# Shaping a minibinder against 4-oxalocrotonate tautomerase

The starting design is an 83-residue helical minibinder that sits against one helix of a bacterial 4-oxalocrotonate tautomerase.

Target sequence: MPLLRIDMIEGRSDEDLQRLLDTVQSCVVEAFGVPETDRYQIVHEHKPGRMVFLDTGLGFTRSDQMISIQFFTSPRTHVEKMKVYKLLAENLEHTCGLDPNDLLISVFTNREEDWSFAQGEAQYVTGRLP

Starting design: NKFLVDGRYLRGLVKAMMRDAAENGGYELLEELGKSYAELDAIEKKIEAAGDDEARQKELLAEAQVVVDEAEELYEDFMKSLR

Predicted starting complex, target first:
């Protein structure tokens, strides 16, 4: 199960946000092979100046359109991660006009026992989820 | 340079396959992928050396894609065998 925390500077319209979120979900489904209904996305909009992203000495320039995507997910292969990075960069550029230099991705791996979807139950542990 | 970026991605993808293979005890696959990695490294250097010659860079990237496609076939077969 992937949970995504998406941080951006405020200013995108609701239509632009919906397109972005739908594009992100399609990339995750393709790269991770999860069901389309495995969709958990939290958007955080920040005032200008509240996201400070440099380039780690790699020589690229960012704009106020920068987006950070943090994945909190059950284990993914190294290949699945490489694919999701590439798909996100390409498809957000093509469908949302996002410069790939403005996209930061990080992945935090957890386990099935680290999820409770509701009711204080760990549904993977109790067997209500496979 | 777009061609060089794409070549680096293809080499990195085979490196990710190698890491998955090593973590899952696929040591014969790891050896074969190591050969693919070396080929992609050599192709990447040729892409860089081609400078502004787009036709040559496209040809080299197509060669790299063939190497990756063959590696990916072996990788997918191995990963399916673990399930």
């Amino acid at each position: 199960m992937p949970l995504l925390r998406i941080d951006m500077i405020e200013g995108r319209s609701d239509e632009d946000l919906q397109r972005l979120l739908d594009t992100v979900q399609s990339c995750v489904v393709e790269a991770f092979g999860v069901p389309e209904t495995d969709r958990y996305q939290i958007v955080h909009e920040h005032k200008p100046g509240r996201m400070v992203f440099l380039d780690t000495g790699l020589g690229f320039t960012r704009s106020d359109q920068m987006i950070s995507i943090q994945f909190f997910t059950s284990p993914r292969t190294h290949v699945e991660k490489m694919k999701v990075y590439k798909l996100l960069a390409e498809n957000l550029e093509h469908t949302c006009g996002l410069d790939p230099n403005d996209l930061l991705i990080s992945v935090f791996t957890n386990r099935e026992e680290d999820w409770s979807f509701a009711q204080g139950e760990a549904q993977y542990v109790t067997g209500r989820l496979p | 340079n777009k061609f060089l970026v794409d070549g680096r991605y293809l080499r990195g993808l085979v490196k990710a396959m190698m890491r998955d293979a090593a973590e899952n005890g696929g040591y014969e696959l790891l050896e074969e992928l190591g050969k693919s990695y070396a080929e992609l490294d050599a192709i990447e250097k040729k892409i860089e050396a081609a400078g502004d010659d787009e036709a040559r860079q496209k040809e080299l990237l197509a060669e790299a894609q063939v190497v990756v496609d063959e590696a990916e076939e072996l990788y997918e077969d191995f990963m399916k065998s673990l399930r």

Binder helix 1 runs along target H78, V79, M82 and K86 and meets loop residue T77, while binder helix 3 reaches target V79 and K83. All structures and binding effects here are computed, and only experiments could confirm them.

Each round mutates the binder and compares it with the baseline, the best design so far.

## Binder helices 1 and 3

Problem 1. Binder Y75 packs against target V79. What does Y75T do?

Solution. The modelled interaction gets weaker, so Y75 stays. T75 makes no steady target contact, probably because it is too short to cover the valine as the ring does.

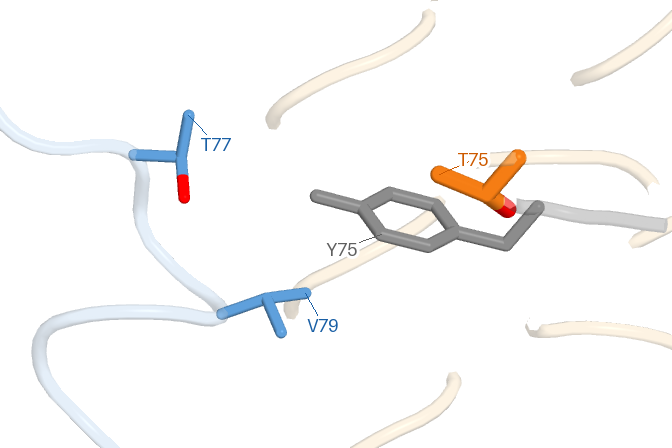
Y75T near target T77 and V79, with the old side chain gray, the new one orange and target residues blue. In every panel, a dashed line is a polar contact in that particular model; the discussion ignores those that don't recur across predictions.

Problem 2. Binder Y9 rests on target M82 and K86, and R19 on H78. D20 packs on target T77 and H78 and hydrogen-bonds to the backbone of H78 and V79; K15 has no steady partner. How does Y9F+K15S+R19E+D20E fare?

Solution. The calculation disfavors it, and it is dropped. The packing partners persist, but E20 loses the bond to the V79 backbone. Its extra carbon may misplace the carboxylate, though the other mutations could contribute.

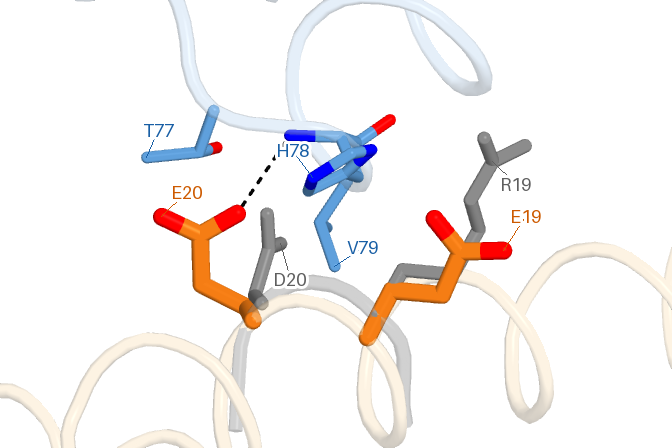
D20E and R19E beside target T77, H78 and V79.

Problem 3. In Y9F+A21V+E31A+L74K, only Y9 starts with steady target contacts, to M82 and K86. What follows?

Solution. The set is predicted to be beneficial and becomes the baseline. F9 keeps both partners, suggesting the hydroxyl is dispensable, and the other three stay off the target. The contacts neither explain the gain nor single out a mutation.

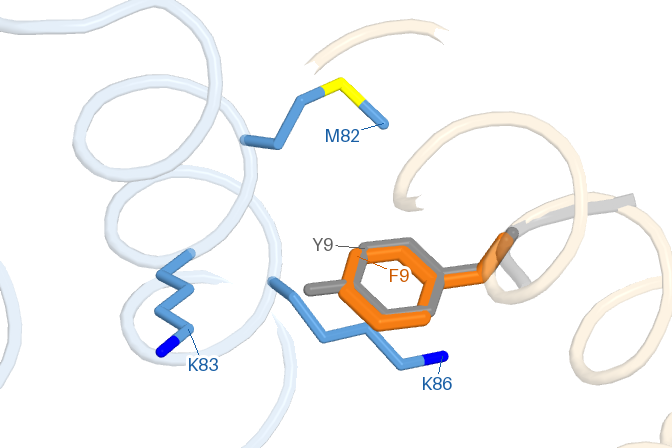
Y9F with target M82, K83 and K86.

## Around target H78

Problem 4. Binder A16 touches target H78 and V79, M17 touches V79, R19 touches H78, and D20 bonds to the target backbone. What about A16N+M17Q+R19E+D20E?

Solution. It is predicted to be highly damaging and is discarded. No reliable binding arrangement emerges. Polar groups at 16 and 17 may suit the valine poorly, but the four effects cannot be separated.

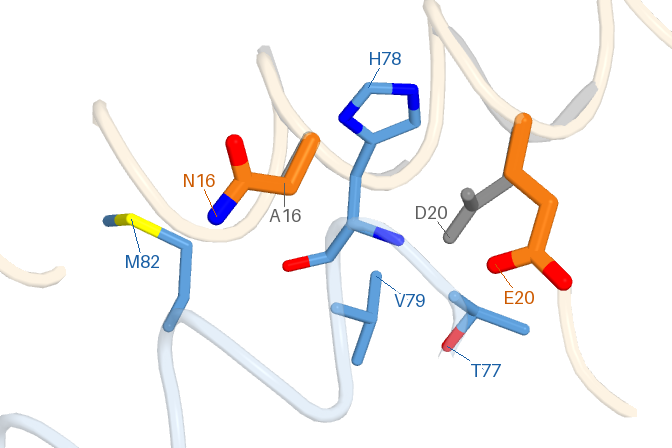
D20E and A16N laid onto the earlier design's pose, with target T77, H78, V79 and M82.

Problem 5. Binder R19 lies against target H78. How does R19M compare?

Solution. This variant is predicted to bind more tightly and joins the baseline. M19 still packs on H78, and binder E23 gains packing there relative to the previous baseline. A flexible, uncharged chain plausibly suits the histidine ring better than a positive one.

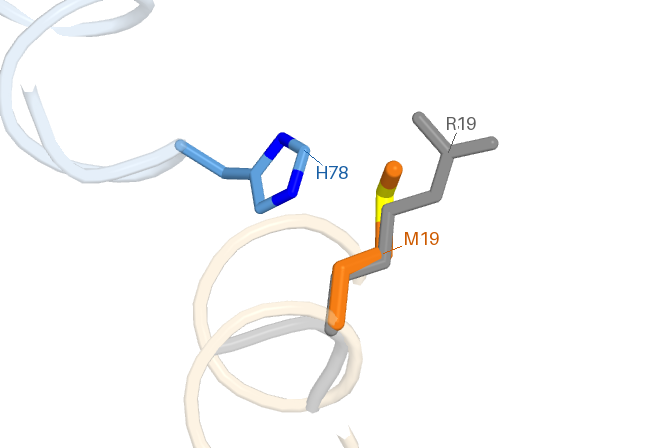
R19M next to target H78.

Problem 6. V5E+A16N+D20R+S36A replaces two residues without steady contacts, plus A16 against target H78 and V79 and D20 at the target backbone. What happens?

Solution. The calculation strongly disfavors it and cannot place the binder with confidence, so the baseline stands. Arginine cannot accept hydrogen bonds as aspartate does, one possible cause among several.

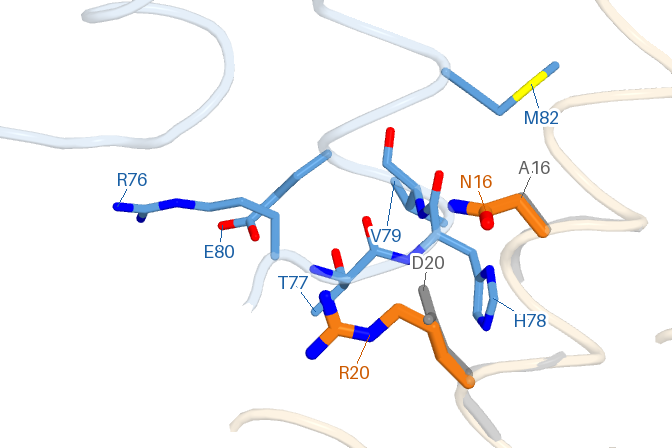
D20R and A16N overlaid on the earlier pose, near target T77, H78, V79 and M82.

Problem 7. Binder A22 has no steady target contact. What does A22G change?

Solution. The mutation is predicted to be neutral and is not kept. G22 also stays clear of the target. Glycine often destabilizes helices, but no clear cost appears here.

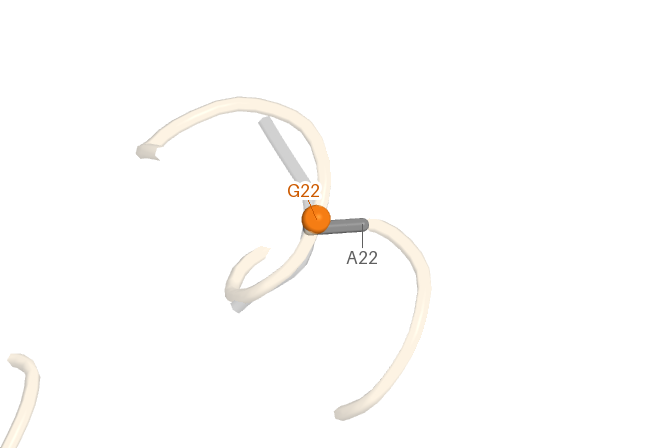
A22G, with no target residue close enough to draw.

Problem 8. Binder A16, M19 and D20 all meet target H78, while Y75 covers V79. What is the effect of A16L+M19S+D20N+Y75R?

Solution. The modelled interaction gets much weaker, and the set is rejected. The binder's placement becomes uncertain. Added bulk at 16, a shorter chain at 19 and altered charges at 20 and 75 could each contribute.

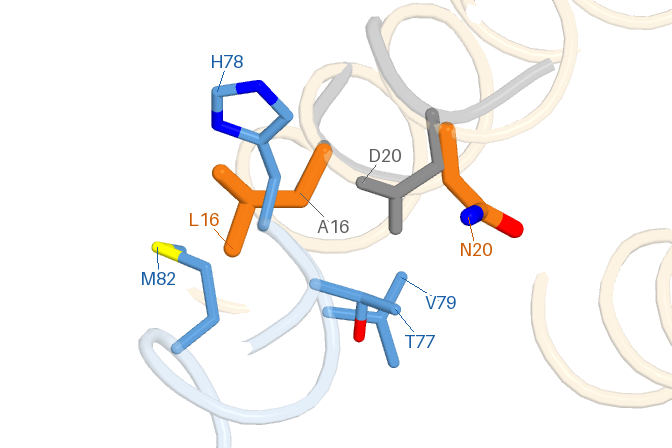
A16L and D20N superimposed on the earlier pose, with target T77, H78, V79 and M82.

## The target lysines and the binder's periphery

Problem 9. Binder F9 packs on target M82 and K86, and D20 bonds to the H78 and V79 backbone. E72 forms a salt bridge with target K83, which E76 grazes. How does F9W+D20E+E72Q+E76V fare?

Solution. It is predicted to be strongly deleterious and is set aside. W9 keeps its packing and adds a hydrogen bond to the M82 backbone. However, E20 again misses the V79 bond, Q72 only brushes K83, and V76 has no steady contact. These losses may outweigh the new bond.

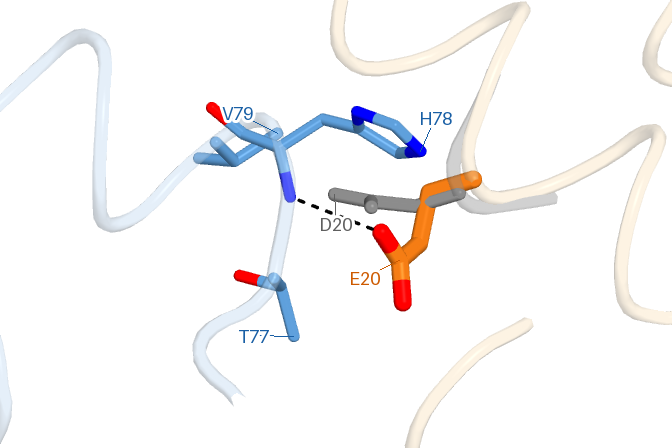
D20E facing target T77, H78 and V79.

Problem 10. Binder E73, next to E72, has no steady target partner. What about E73A?

Solution. It is predicted to be tolerated, without clear gain, and the baseline holds. A73 stays off the target, and new packing between binder L13 and target K83 brings no evident benefit.

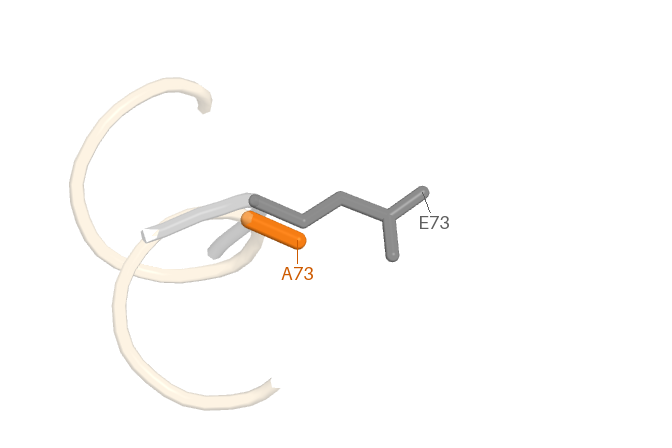
E73A, with no target residue near enough to show.

Problem 11. Binder D6 and E72 form salt bridges with target K86 and K83, respectively, while L13 and M17 pack on V79. What does D6P+L13V+M17Q+E72M do?

Solution. The variant is predicted to bind far more weakly and is dropped. Both bridges vanish. Q17 still packs on V79, but M72 only skims it, and V13 makes glancing contact with V79 and M82. Lost charge pairing, thinner packing and proline's strain on a helix are all plausible causes.

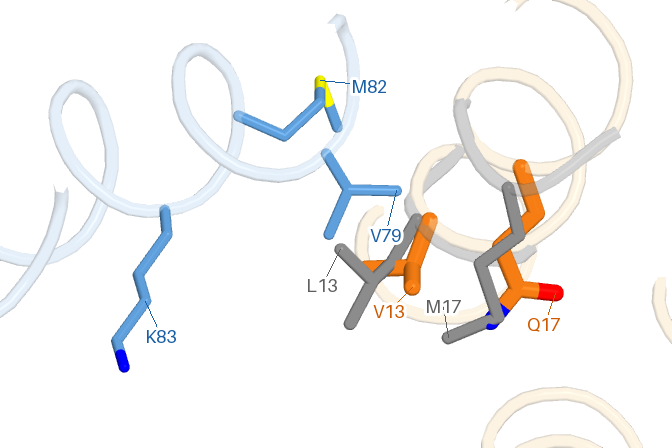
L13V and M17Q with target V79, M82 and K83.

## Target V79, M82 and K86, and the binder core

Problem 12. Binder A16 sits against target H78 and V79. What does A16L do alone?

Solution. The calculation strongly disfavors it, so alanine remains. No dependable pose is found. Leucine is nonpolar too, so the likely trouble is size: the helices seem to approach too closely to fit it.

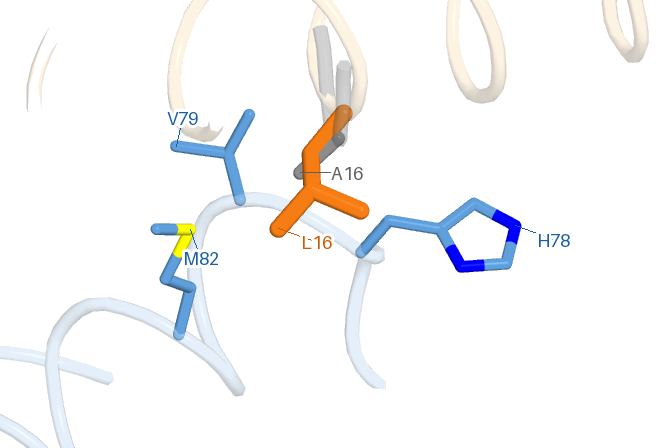
A16L beside target H78, V79 and M82.

Problem 13. Binder I47, in helix 2, has no steady target contact. How does I47V compare?

Solution. The modelled interaction is essentially unchanged, and I47 stays. V47 is also away from the target, where one carbon fewer apparently matters little.

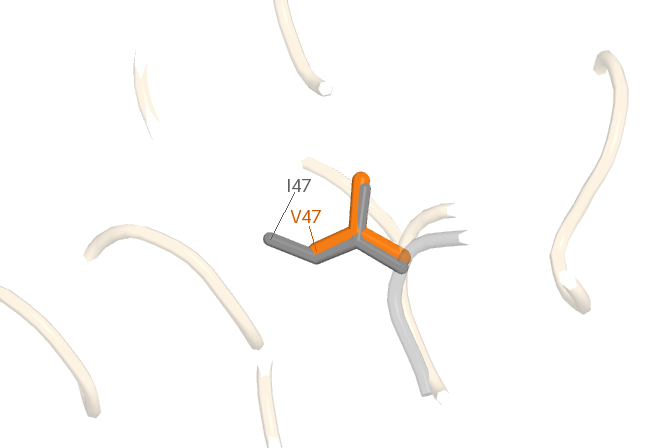
I47V, with no target residue within drawing range.

Problem 14. Binder M17 packs on target V79. What follows from M17R?

Solution. It is predicted to be severely damaging and is not adopted. The model no longer settles on a trustworthy pose. A positive charge probably fits badly against the nonpolar valine, with target K83 nearby.

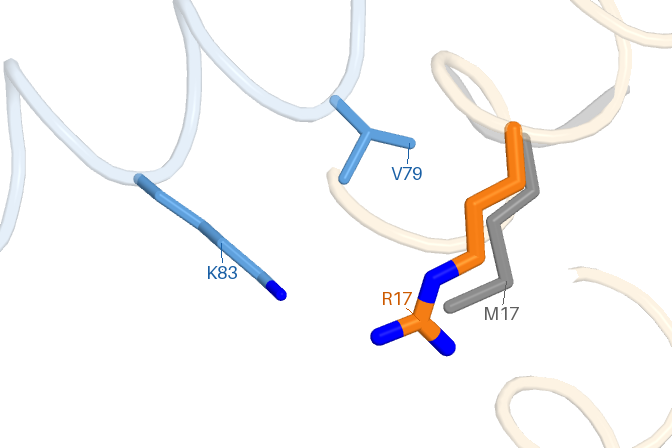
M17R laid onto the earlier pose, with target V79 and K83.

Problem 15. Binder F9 covers target M82 and K86, A16 and D20 meet H78 and V79, and Y75 covers V79. What about F9N+A16I+D20Q+Y75E?

Solution. Predicted binding is much weaker, and the baseline is retained. The binder cannot be positioned reliably. Losing both rings, crowding position 16 and replacing the aspartate may all play a part.

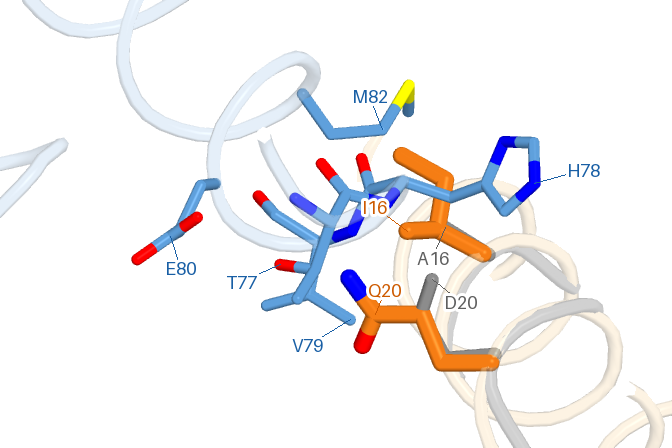
A16I and D20Q overlaid on the earlier pose, near target T77, H78, V79 and M82.

Problem 16. Binder F9 lies across target M82 and K86. What does F9M do?

Solution. The modelled interaction gets much weaker, so F9 stays. M9 packs only on K86, and the salt bridges from binder D6 and E72 both disappear. A rigid ring may steady the interface in a way that a flexible chain cannot.

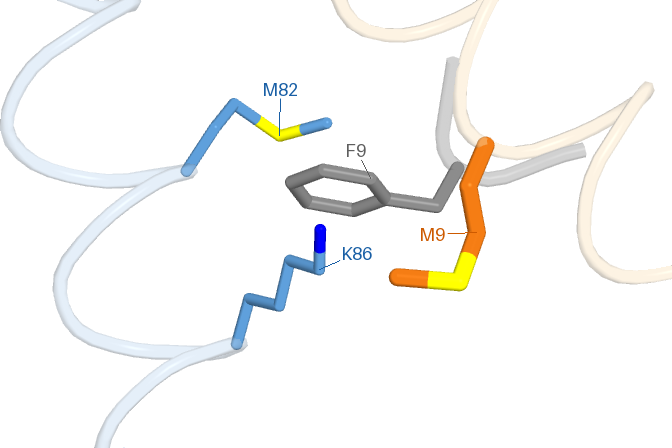
F9M with target M82 and K86.

Problem 17. In R11K+A16N+V66A+V67I, only A16 starts with steady contacts, to target H78 and V79. How does the set fare?

Solution. It is predicted to be very deleterious and is discarded. N16 keeps those partners, and both it and binder L13 now pack on target M82, but the D6 bridge to K86 is lost. The larger residue may shift the helix, although the other mutations, still off the target, could affect the fold.

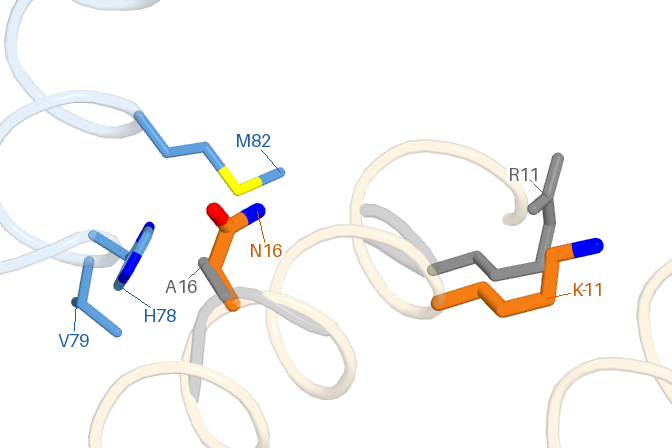
A16N and R11K, with target H78, V79 and M82.

Problem 18. Binder F9 packs against target M82 and K86. What is the effect of F9T?

Solution. The calculation disfavors it by a wide margin, and F9 remains. T9 scarcely reaches either partner, and D6 loses its bridge to K86. Threonine seems too small to replace the ring's broad surface.

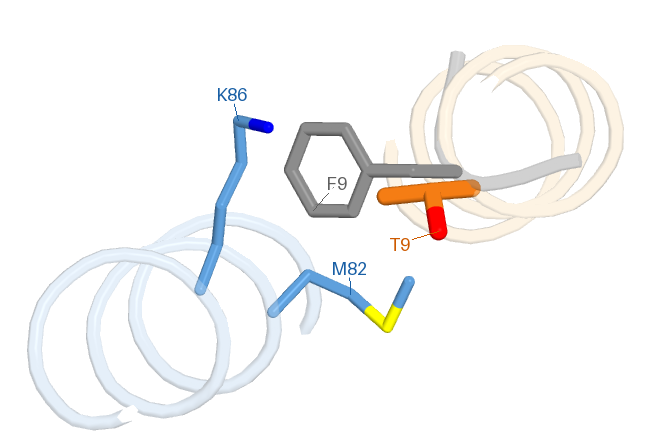
F9T beside target M82 and K86.

## The whole interface

The best design comes from round 5 and carries Y9F+R19M+A21V+E31A+L74K. It is predicted to bind far more tightly than the starting design, with a confidently modelled interface.

Final design: NKFLVDGRFLRGLVKAMMMDVAENGGYELLAELGKSYAELDAIEKKIEAAGDDEARQKELLAEAQVVVDEAEEKYEDFMKSLR

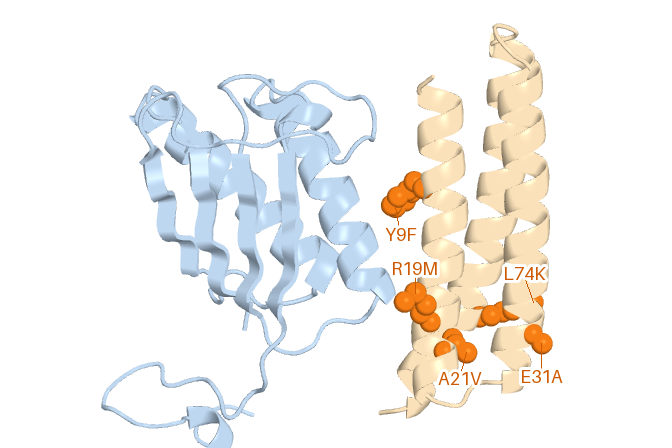
The final complex, with the target pale blue, the binder pale orange and side chains that differ from the start as orange spheres.

Against this target, the predictions favor an aromatic ring at binder position 9, phenylalanine in the best design, over target M82 and K86. They favor small A16 against target H78 and V79, with L13, M17 and Y75 supplying nonpolar cover for V79. Beside target H78, methionine at 19 is predicted to be advantageous over arginine, and E23 adds a hydrogen bond.

The favored designs also keep D20 bonded to the backbone of target H78 and V79, and acidic D6 and E72 paired with target K86 and K83. These three are never mutated alone, so their individual importance is less certain.

The calculations argue against bulk at 16, positive charge at 17, and giving up the ring at 9 or 75. Small single changes away from the target make little predicted difference.